# Fitting a minibinder to a HEPN domain surface

A surface that mixes tyrosines with charged side chains poses an awkward chemical problem. The rings offer area to pack against, but covering them also takes water away from nearby hydroxyls and charges, which then need new partners. Our target, a HEPN domain-containing protein from the Bacteroidota/Chlorobiota group, presents such a surface to a helical minibinder of 91 residues.

Target sequence: MNEQTRMDYIKYRFEKAYESLNDAKLLAQNKRWNSCVNRLYYAAFYSVIALLLTDNYDGLTHDGTRSQFNLKYIKDGKIDKEFGKLYSKLFDWRQKGDYGDLFDFTEEQVSPLINPTEKLLIEIQKRIIISTEE

Starting binder sequence: QELDEEDLTEEEREARERKEEIMEILREEAQPVRDELYERIRNGELTIEQLAEFEEQLQALYMRLGGDNPDFFEDFLAELMMEIYRLIISQ

Predicted starting complex, target first:
């Protein structure tokens, strides 16, 4: 297997995280807060999957991804615990938004999550670059 | 008043079945392109542009088949992403 191809693939998948973040920002501009939460979650999800691929993660479940992120990066302090709390909030709120047709998130709830989600993506991107340059 | 699961309309049941059928067709149509990507991976010839083109083709097919749930398409792509990754590391 070509290691450069693996690294390029991981970086390509990480780019999907920024696409989702940009979508979330557009949805926020249009006051679509439930959809914004959905896109913030997928931004975090794709970024964490890309990170875990650098550790040969081969699962895909939403629960498994959260568990491995917490185990490998949050518990050991490699990534700030506040990002673990953010991921869990997005995980929980995405499920509420998906199952509750009458459940509506507000600007006050969602808008404060946008910048921390972008910071999470930046932190993960740095680690992907370090891992692929060793 | 909201109905229980037994009172779901025939239209709701048919929509779920149509969605499942769309996803099955999408998986079947993805197989030949996945096989081509596998050969390129084995030969060290895969490029990111080819992956992006493949994913655009799948999205266009999903839309042509009447797919209207972006979360289901996102989850399908995530599953395919892992399948492609497994092929890459198995070389």
């Amino acid at each position: 297997m070509n290691e450069q191809t693996r690294m390029d693939y991981i970086k390509y998948r990480f780019e999907k995280a920024y696409e989702s973040l940009n979508d979330a920002k557009l949805l926020a501009q249009n006051k679509r807060w439930n959809s914004c939460v959905n896109r913030l979650y997928y931004a975090a999800f794709y970024s964490v999957i890309a990170l875990l691929l650098t550790d040969n993660y081969d699962g895909l479940t939403h629960d498994g991804t959260r568990s491995q992120f917490n185990l490998k990066y949050i518990k050991d302090g490699k990534i700030d615990k506040e990002f673990g709390k953010l991921y869990s909030k997005l995980f929980d709120w995405r499920q509420k938004g998906d199952y509750g047709d009458l459940f509506d998130f507000t600007e006050e709830q969602v808008s404060p999550l946008i910048n921390p989600t972008e910071k999470l993506l930046i932190e993960i991107q740095k680690r992907i670059i370090i891992s692929t340059e060793e | 008043q909201e109905l229980d699961e037994e009172d779901l309309t025939e239209e709701e049941r048919e929509a779920r079945e149509r969605k499942e059928e769309i996803m099955e067709i999408l998986r079947e149509e993805a197989q030949p392109v996945r096989d081509e990507l596998y050969e390129r991976i084995r030969n060290g010839e895969l490029t990111i542009e080819q992956l992006a083109e493949f994913e655009e083709q799948l999205q266009a097919l999903y839309m042509r088949l009447g797919g209207d749930n972006p979360d289901f398409f996102e989850d399908f792509l995530a599953e395919l992403m892992m399948e492609i990754y497994r092929l890459i590391i198995s070389q």

All structures and changes in binding described here are computed predictions, and none has been confirmed by measurement. Each design is made from, and compared with, the current lead, which at first is the starting binder.

## Arginine in place of Glu55

Glu55, on the binder's second helix, forms salt bridges with the target's Arg13 and Lys16. It also lies against target Tyr12 and hydrogen bonds to it. With arginine here, predicted affinity falls relative to the current lead.

The variant has no reliable modelled placement on the target. A plausible cause is the charge reversal, which puts a positive side chain beside positive neighbours. Glutamate stays.

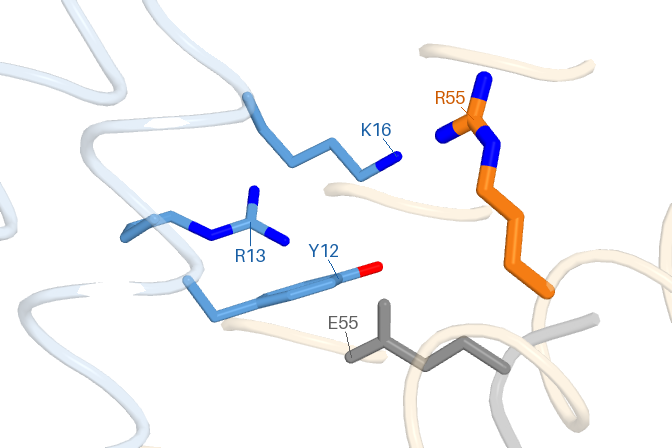
Arginine (orange) in place of binder Glu55 (gray), with target Tyr12, Arg13 and Lys16 in blue. These views use one predicted model apiece and draw its polar contacts as dashes; a bond that most other predictions lack is treated as absent in the text.

## Glutamate in place of Asp75

On the binder's third helix, Asp75 hydrogen bonds to target Tyr42. The sequence containing glutamate, one methylene longer, is predicted to bind about as tightly as the current lead.

Glu75 trades that hydrogen bond for a salt bridge with target Arg94, but it also sits near the negative Asp98. The gain and the costs may cancel, and the substitution is not kept.

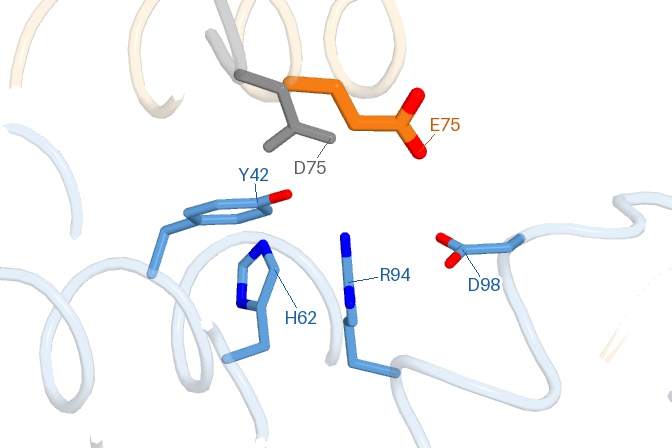
Glutamate in place of binder Asp75, with target Tyr42, His62, Arg94 and Asp98.

## Tyrosine in place of Glu55, phenylalanine in place of Asp71, alanine in place of Tyr85

This design changes Glu55, partner to the target's Tyr12, Arg13 and Lys16, along with Asp71 and Tyr85. Binder Asp71 hydrogen bonds to target Asn38 and lies near Asp98. Binder Tyr85 rests against target Arg6, Tyr9 and Leu53, and hydrogen bonds to the Leu53 backbone. Together, the substitutions are predicted to make a looser binder.

No dependable complex emerges, and this design alone cannot show which substitution is responsible. All are dropped.

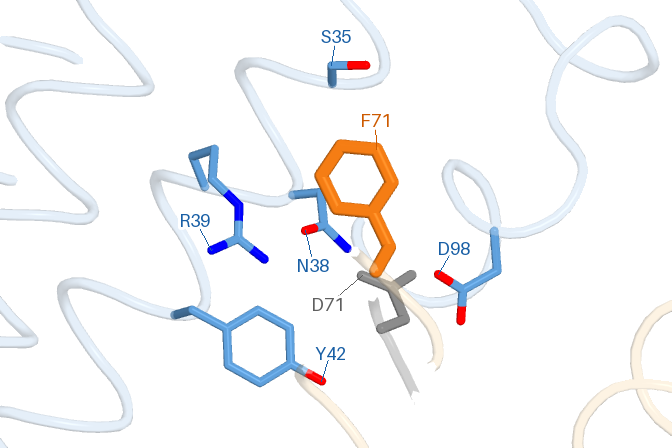
Phenylalanine in place of binder Asp71, with target Ser35, Asn38, Arg39, Tyr42 and Asp98.

## Glutamine in place of Glu74

Binder Glu74 forms a salt bridge with target Arg39 and both touches and hydrogen bonds to Tyr46. For predicted binding, swapping in neutral glutamine is inconsequential.

Gln74 keeps the hydrogen bond and leans on target Tyr42, while the binder shifts so that its Asp71 hydrogen bonds to target Ser35 instead of Asn38. The salt bridge seems dispensable, perhaps because these adjustments compensate. The current lead stands.

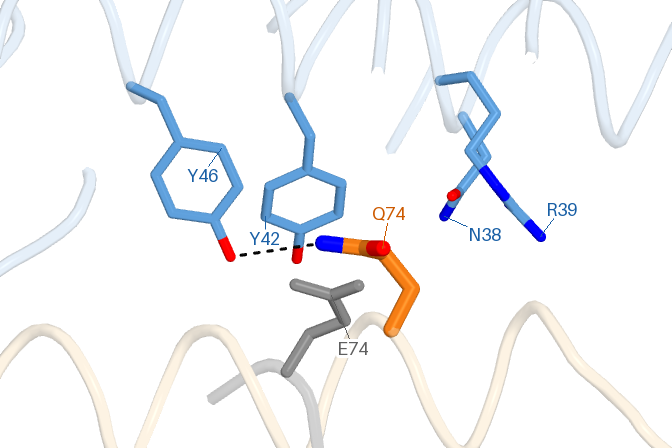
Glutamine in place of binder Glu74, with target Asn38, Arg39, Tyr42 and Tyr46.

## Tyrosine in place of Glu55

Here the only substitution is at the glutamate that pairs with target Arg13 and Lys16. If tyrosine is engineered into this position, the target is expected to find the binder a looser partner.

The model cannot place the variant with confidence. Tyrosine can hydrogen bond, but it lacks the negative charge that those basic residues probably need. It is set aside.

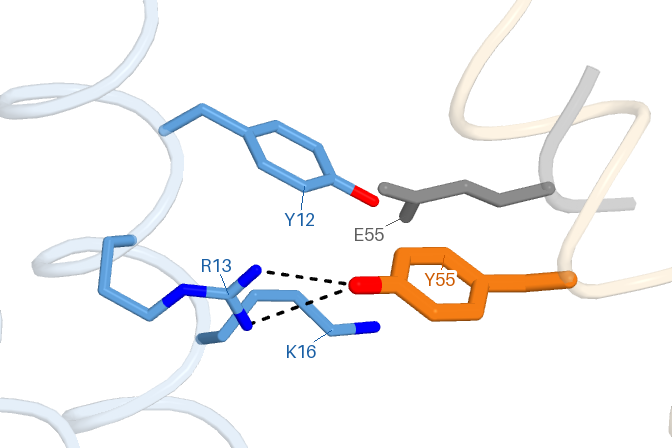
Tyrosine in place of binder Glu55, with target Tyr12, Arg13 and Lys16.

## Serine in place of Leu87

Leu87 sits on the binder's third helix and makes no lasting contact with the target. For the serine variant, computed affinity stays level.

Serine makes no lasting contact either, which probably explains why such a different side chain is tolerated. Leucine remains.

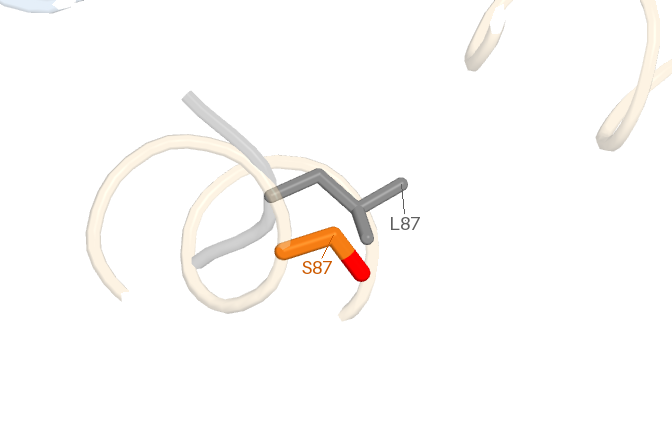
Serine in place of binder Leu87, with no target residue near enough to draw.

## Phenylalanine in place of Glu55

Phenylalanine puts a nonpolar ring where Glu55 meets the target's Tyr12, Arg13 and Lys16. The sequence containing it is predicted to bind more loosely.

Its position on the target is uncertain, and it is not kept. Arginine, tyrosine and phenylalanine all remove the carboxylate and add bulk, so lost charge pairing, crowding or both could explain their shared result.

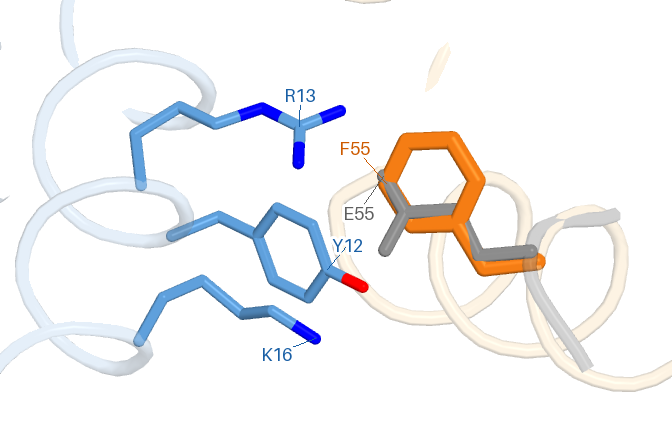
Phenylalanine in place of binder Glu55, overlaid on the earlier design's pose, with target Tyr12, Arg13 and Lys16.

## Serine in place of Pro70, valine in place of Ile89

These positions lie at opposite ends of the binder's third helix. Pro70 has no persistent target contact, while Ile89 rests against target Arg6. The pair of substitutions is predicted to make a tighter binder.

Val89 touches target Met1 as well as Arg6. Ser70 makes no steady contact, but its neighbour Asp71 now packs against target Tyr42, possibly because removing proline lets the helix adjust. Neither substitution can be credited alone, and both pass into the current lead.

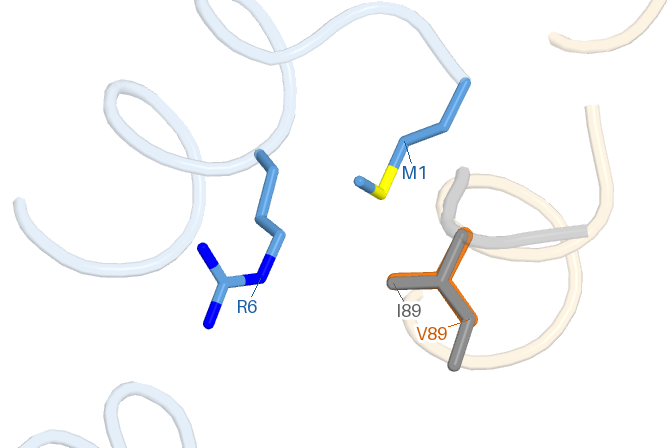
Valine in place of binder Ile89, with target Met1 and Arg6.

## Alanine in place of Ile48

Ile48, on the binder's second helix, lies against target Asp8 and Tyr12. For predicted binding, trimming it to alanine is harmful.

Ala48 still touches Tyr12 but no longer reaches Asp8, and binder Tyr85 loses a hydrogen bond to target Arg6. Isoleucine's branched nonpolar bulk likely helps seat this helix, and it stays.

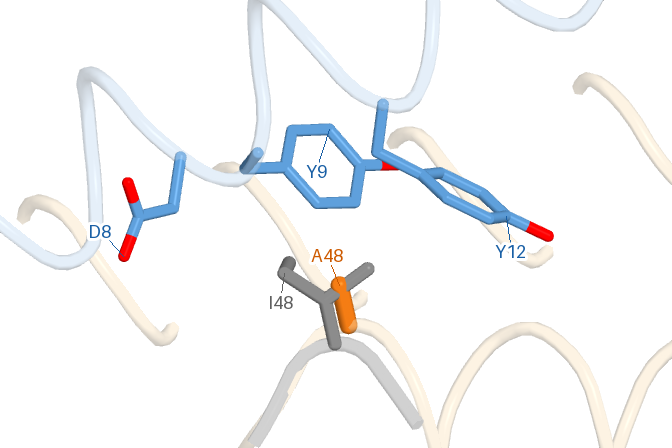
Alanine in place of binder Ile48, with target Asp8, Tyr9 and Tyr12.

## Lysine in place of Ile48, leucine in place of Met82, histidine in place of Tyr85

In the current lead, Ile48 touches target Asp8 and Tyr12, Met82 touches target Leu53, Asp58 and Leu60, and Tyr85 engages target Arg6, Tyr9 and Leu53. With all three replaced, the target is expected to find the binder a looser partner.

The binder shifts. Lys48 forms a salt bridge with target Glu15, Leu82 meets target Phe45, Leu60 and Thr61, and His85 hydrogen bonds to the backbone of target Tyr57. Binder Asp71 gains target Arg39 but loses its contacts with Asn38, Tyr42 and Arg94, while binder Asp75 nears the like-charged target Asp98. These costs may outweigh the gains, though no single substitution can be blamed. None is kept.

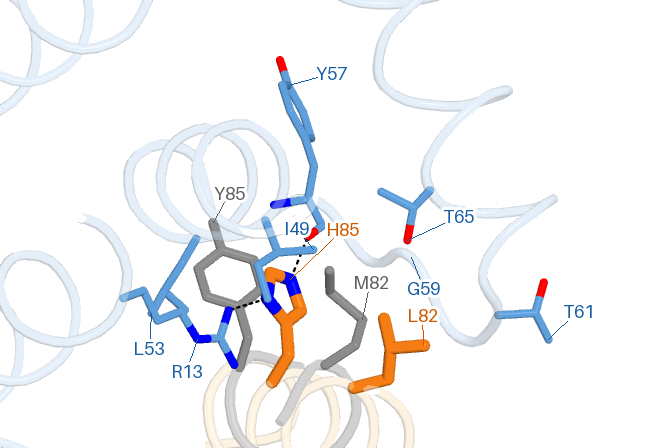
Histidine in place of binder Tyr85 and leucine in place of Met82, with the old binder overlaid on the new pose beside target Ile49, Leu53, Tyr57 and Thr61.

## Histidine in place of Tyr85, leucine in place of Arg86, valine in place of Ile88

Near the binder's C-terminus, Tyr85 engages target Arg6, Tyr9 and Leu53, Arg86 hydrogen bonds to the backbone of target Asp58, and Ile88 covers target Thr5, Arg6 and Tyr9. For this variant, predicted affinity falls sharply.

There is no trustworthy complex to inspect. Disturbing so many neighbouring contacts at once may unseat this end of the helix. The design is discarded.

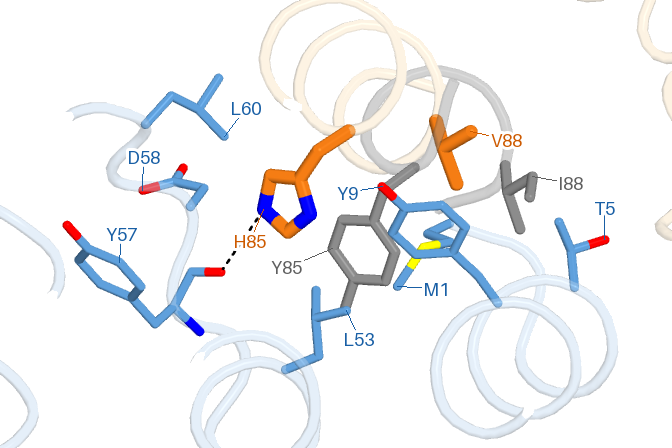
Histidine in place of binder Tyr85 and valine in place of Ile88, with target residues including Thr5, Tyr9, Leu53 and Asp58.

## Aspartate in place of Glu55, methionine in place of Glu74, histidine in place of Tyr85

In the current lead, Glu55 engages target Tyr12 and Lys16, Glu74 meets target Arg39, Tyr42 and Tyr46, and Tyr85 lies against target Arg6, Tyr9 and Leu53. For predicted binding, the combination is beneficial.

Asp55 preserves the negative charge and the salt bridge to Lys16. Met74 lies along Arg39 and Tyr42, and His85 touches Leu53 while hydrogen bonding to the backbone of target Tyr57. The binder also shifts, bringing in its first helix: Leu8 and Glu12 reach target Tyr99, and Glu11 reaches target Leu102.

That broader interface may explain the gain, but the credit belongs to the set, especially as His85 also appears in designs predicted to bind worse. This design becomes the current lead.

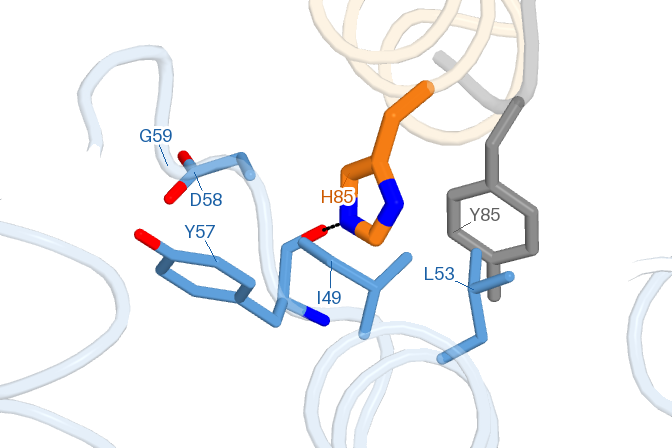
Histidine in place of binder Tyr85, with the old binder overlaid on the new pose beside target Ile49, Leu53, Tyr57, Asp58 and Gly59.

## Tyrosine in place of Arg16, phenylalanine in place of Leu77

Arg16, on the binder's first helix, now rests on target Tyr99, while binder Leu77 only grazes target Tyr46. The sequence containing both aromatic replacements is predicted to bind more loosely.

Tyr16 still touches Tyr99 and Phe77 settles against Tyr46, while binder Lys19 loses its packing with target Asp98. These contacts do not clearly explain the decline. Neither substitution is kept.

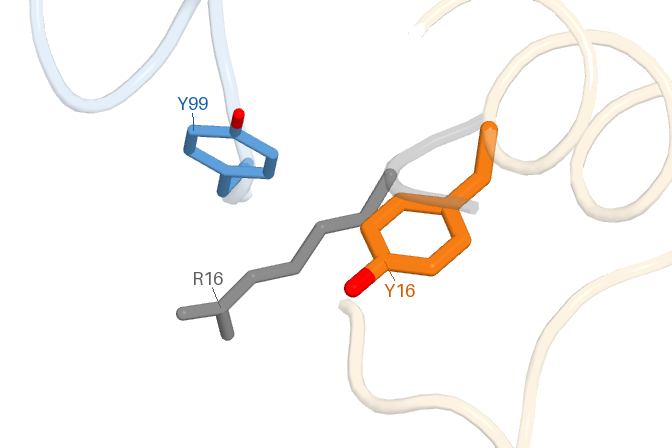
Tyrosine in place of binder Arg16, with target Tyr99.

## Methionine in place of Glu12

Binder Glu12 lies against target Tyr99 and Leu102, with no salt bridge to the target. Methionine here is predicted to make a tighter binder.

Met12 keeps those contacts and extends to target Phe103. A flexible nonpolar chain probably suits this greasy patch better than a carboxylate, which is costly to pull out of water. Met12 joins the current lead.

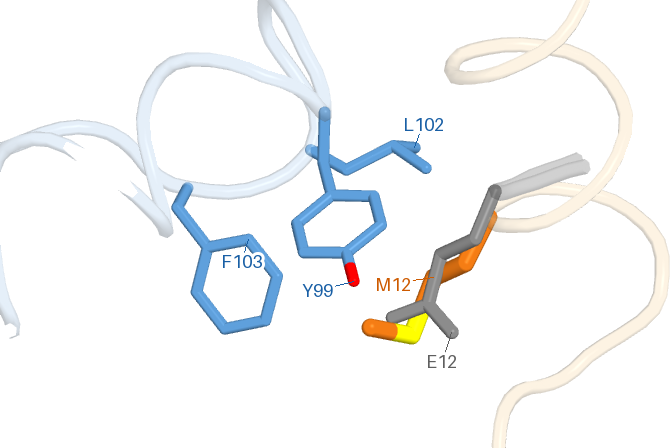
Methionine in place of binder Glu12, with target Tyr99, Leu102 and Phe103.

## Glutamine in place of Arg64, asparagine in place of Phe72

Arg64, on the binder's second helix, has no regular target contact, and Phe72, on the third, just brushes target Gly97 and Asp98. If both substitutions are built in, the target is expected to find the binder a looser partner.

Neither new residue holds a target contact, so the interface offers little explanation. Losing phenylalanine might weaken the binder's own packing. The current lead is unchanged.

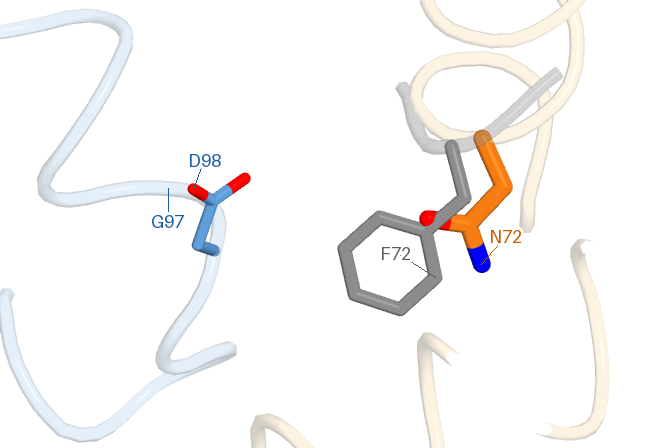
Asparagine in place of binder Phe72, with target Gly97 and Asp98.

## Valine in place of Met81

Met81, midway along the binder's third helix, contacts target Arg13, Phe45 and Tyr46. For the valine variant, predicted affinity rises.

Val81 keeps Arg13 and Tyr46 but no longer reaches Phe45. Elsewhere, binder Leu8, Leu46 and Met82 gain contacts with target Leu102, Met1 and Gly59, respectively. Binder Met12 leaves target Leu102, and binder Asp75 loses a hydrogen bond to target Asn38. The shorter side chain may let the surfaces settle together more comfortably, and it is carried forward.

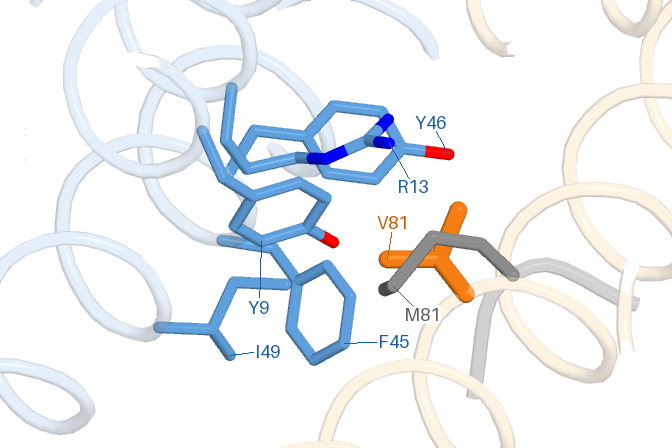
Valine in place of binder Met81, with target Tyr9, Arg13, Phe45, Tyr46 and Ile49.

## What this target wants from a binder

The best design overall carries Met12, Asp55, Ser70, Met74, Val81, His85 and Val89. It is predicted to bind far better than the starting binder, and its interface is modelled with confidence.

Final binder sequence: QELDEEDLTEEMREARERKEEIMEILREEAQPVRDELYERIRNGELTIEQLAEFDEQLQALYMRLGGDNSDFFMDFLAELVMEIHRLIVSQ

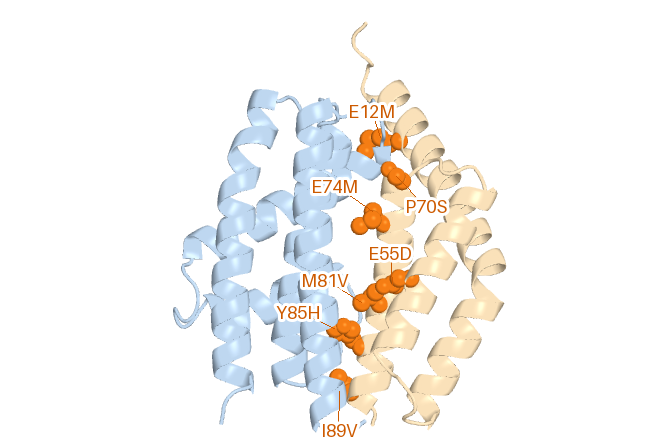
The final complex, with the target in pale blue, the binder in pale orange and side chains that differ from the start as orange spheres.

The predictions favor an acidic side chain at binder position 55, facing target Lys16, and disfavor arginine or an aromatic ring there. Nearby, position 48 does better with isoleucine than with alanine against target Asp8 and Tyr12. On the first helix, they favor methionine over glutamate at position 12, beside target Tyr99.

The third helix carries much of the modelled interface. Its Asp71 and Asp75 pair with target Arg39 and Arg94, whereas position 74 does not appear to need a charge. The binder's nonpolar Met74, Ala78, Val81 and Met82 cover the target's Tyr42, Phe45 and Tyr46, with compact valine preferred to methionine at 81. Binder His85 fits against target Tyr9, Ile49 and Leu53, though it is supported only in combination, as are Asp55, Ser70, Met74 and Val89.

The predictions argue against shrinking binder positions 85, 86 and 88 together, adding rings at both 16 and 77, or pairing glutamine at 64 with asparagine at 72. Overall, they favor well-placed acids opposite the target's basic residues and moderately sized nonpolar side chains over its aromatic rings.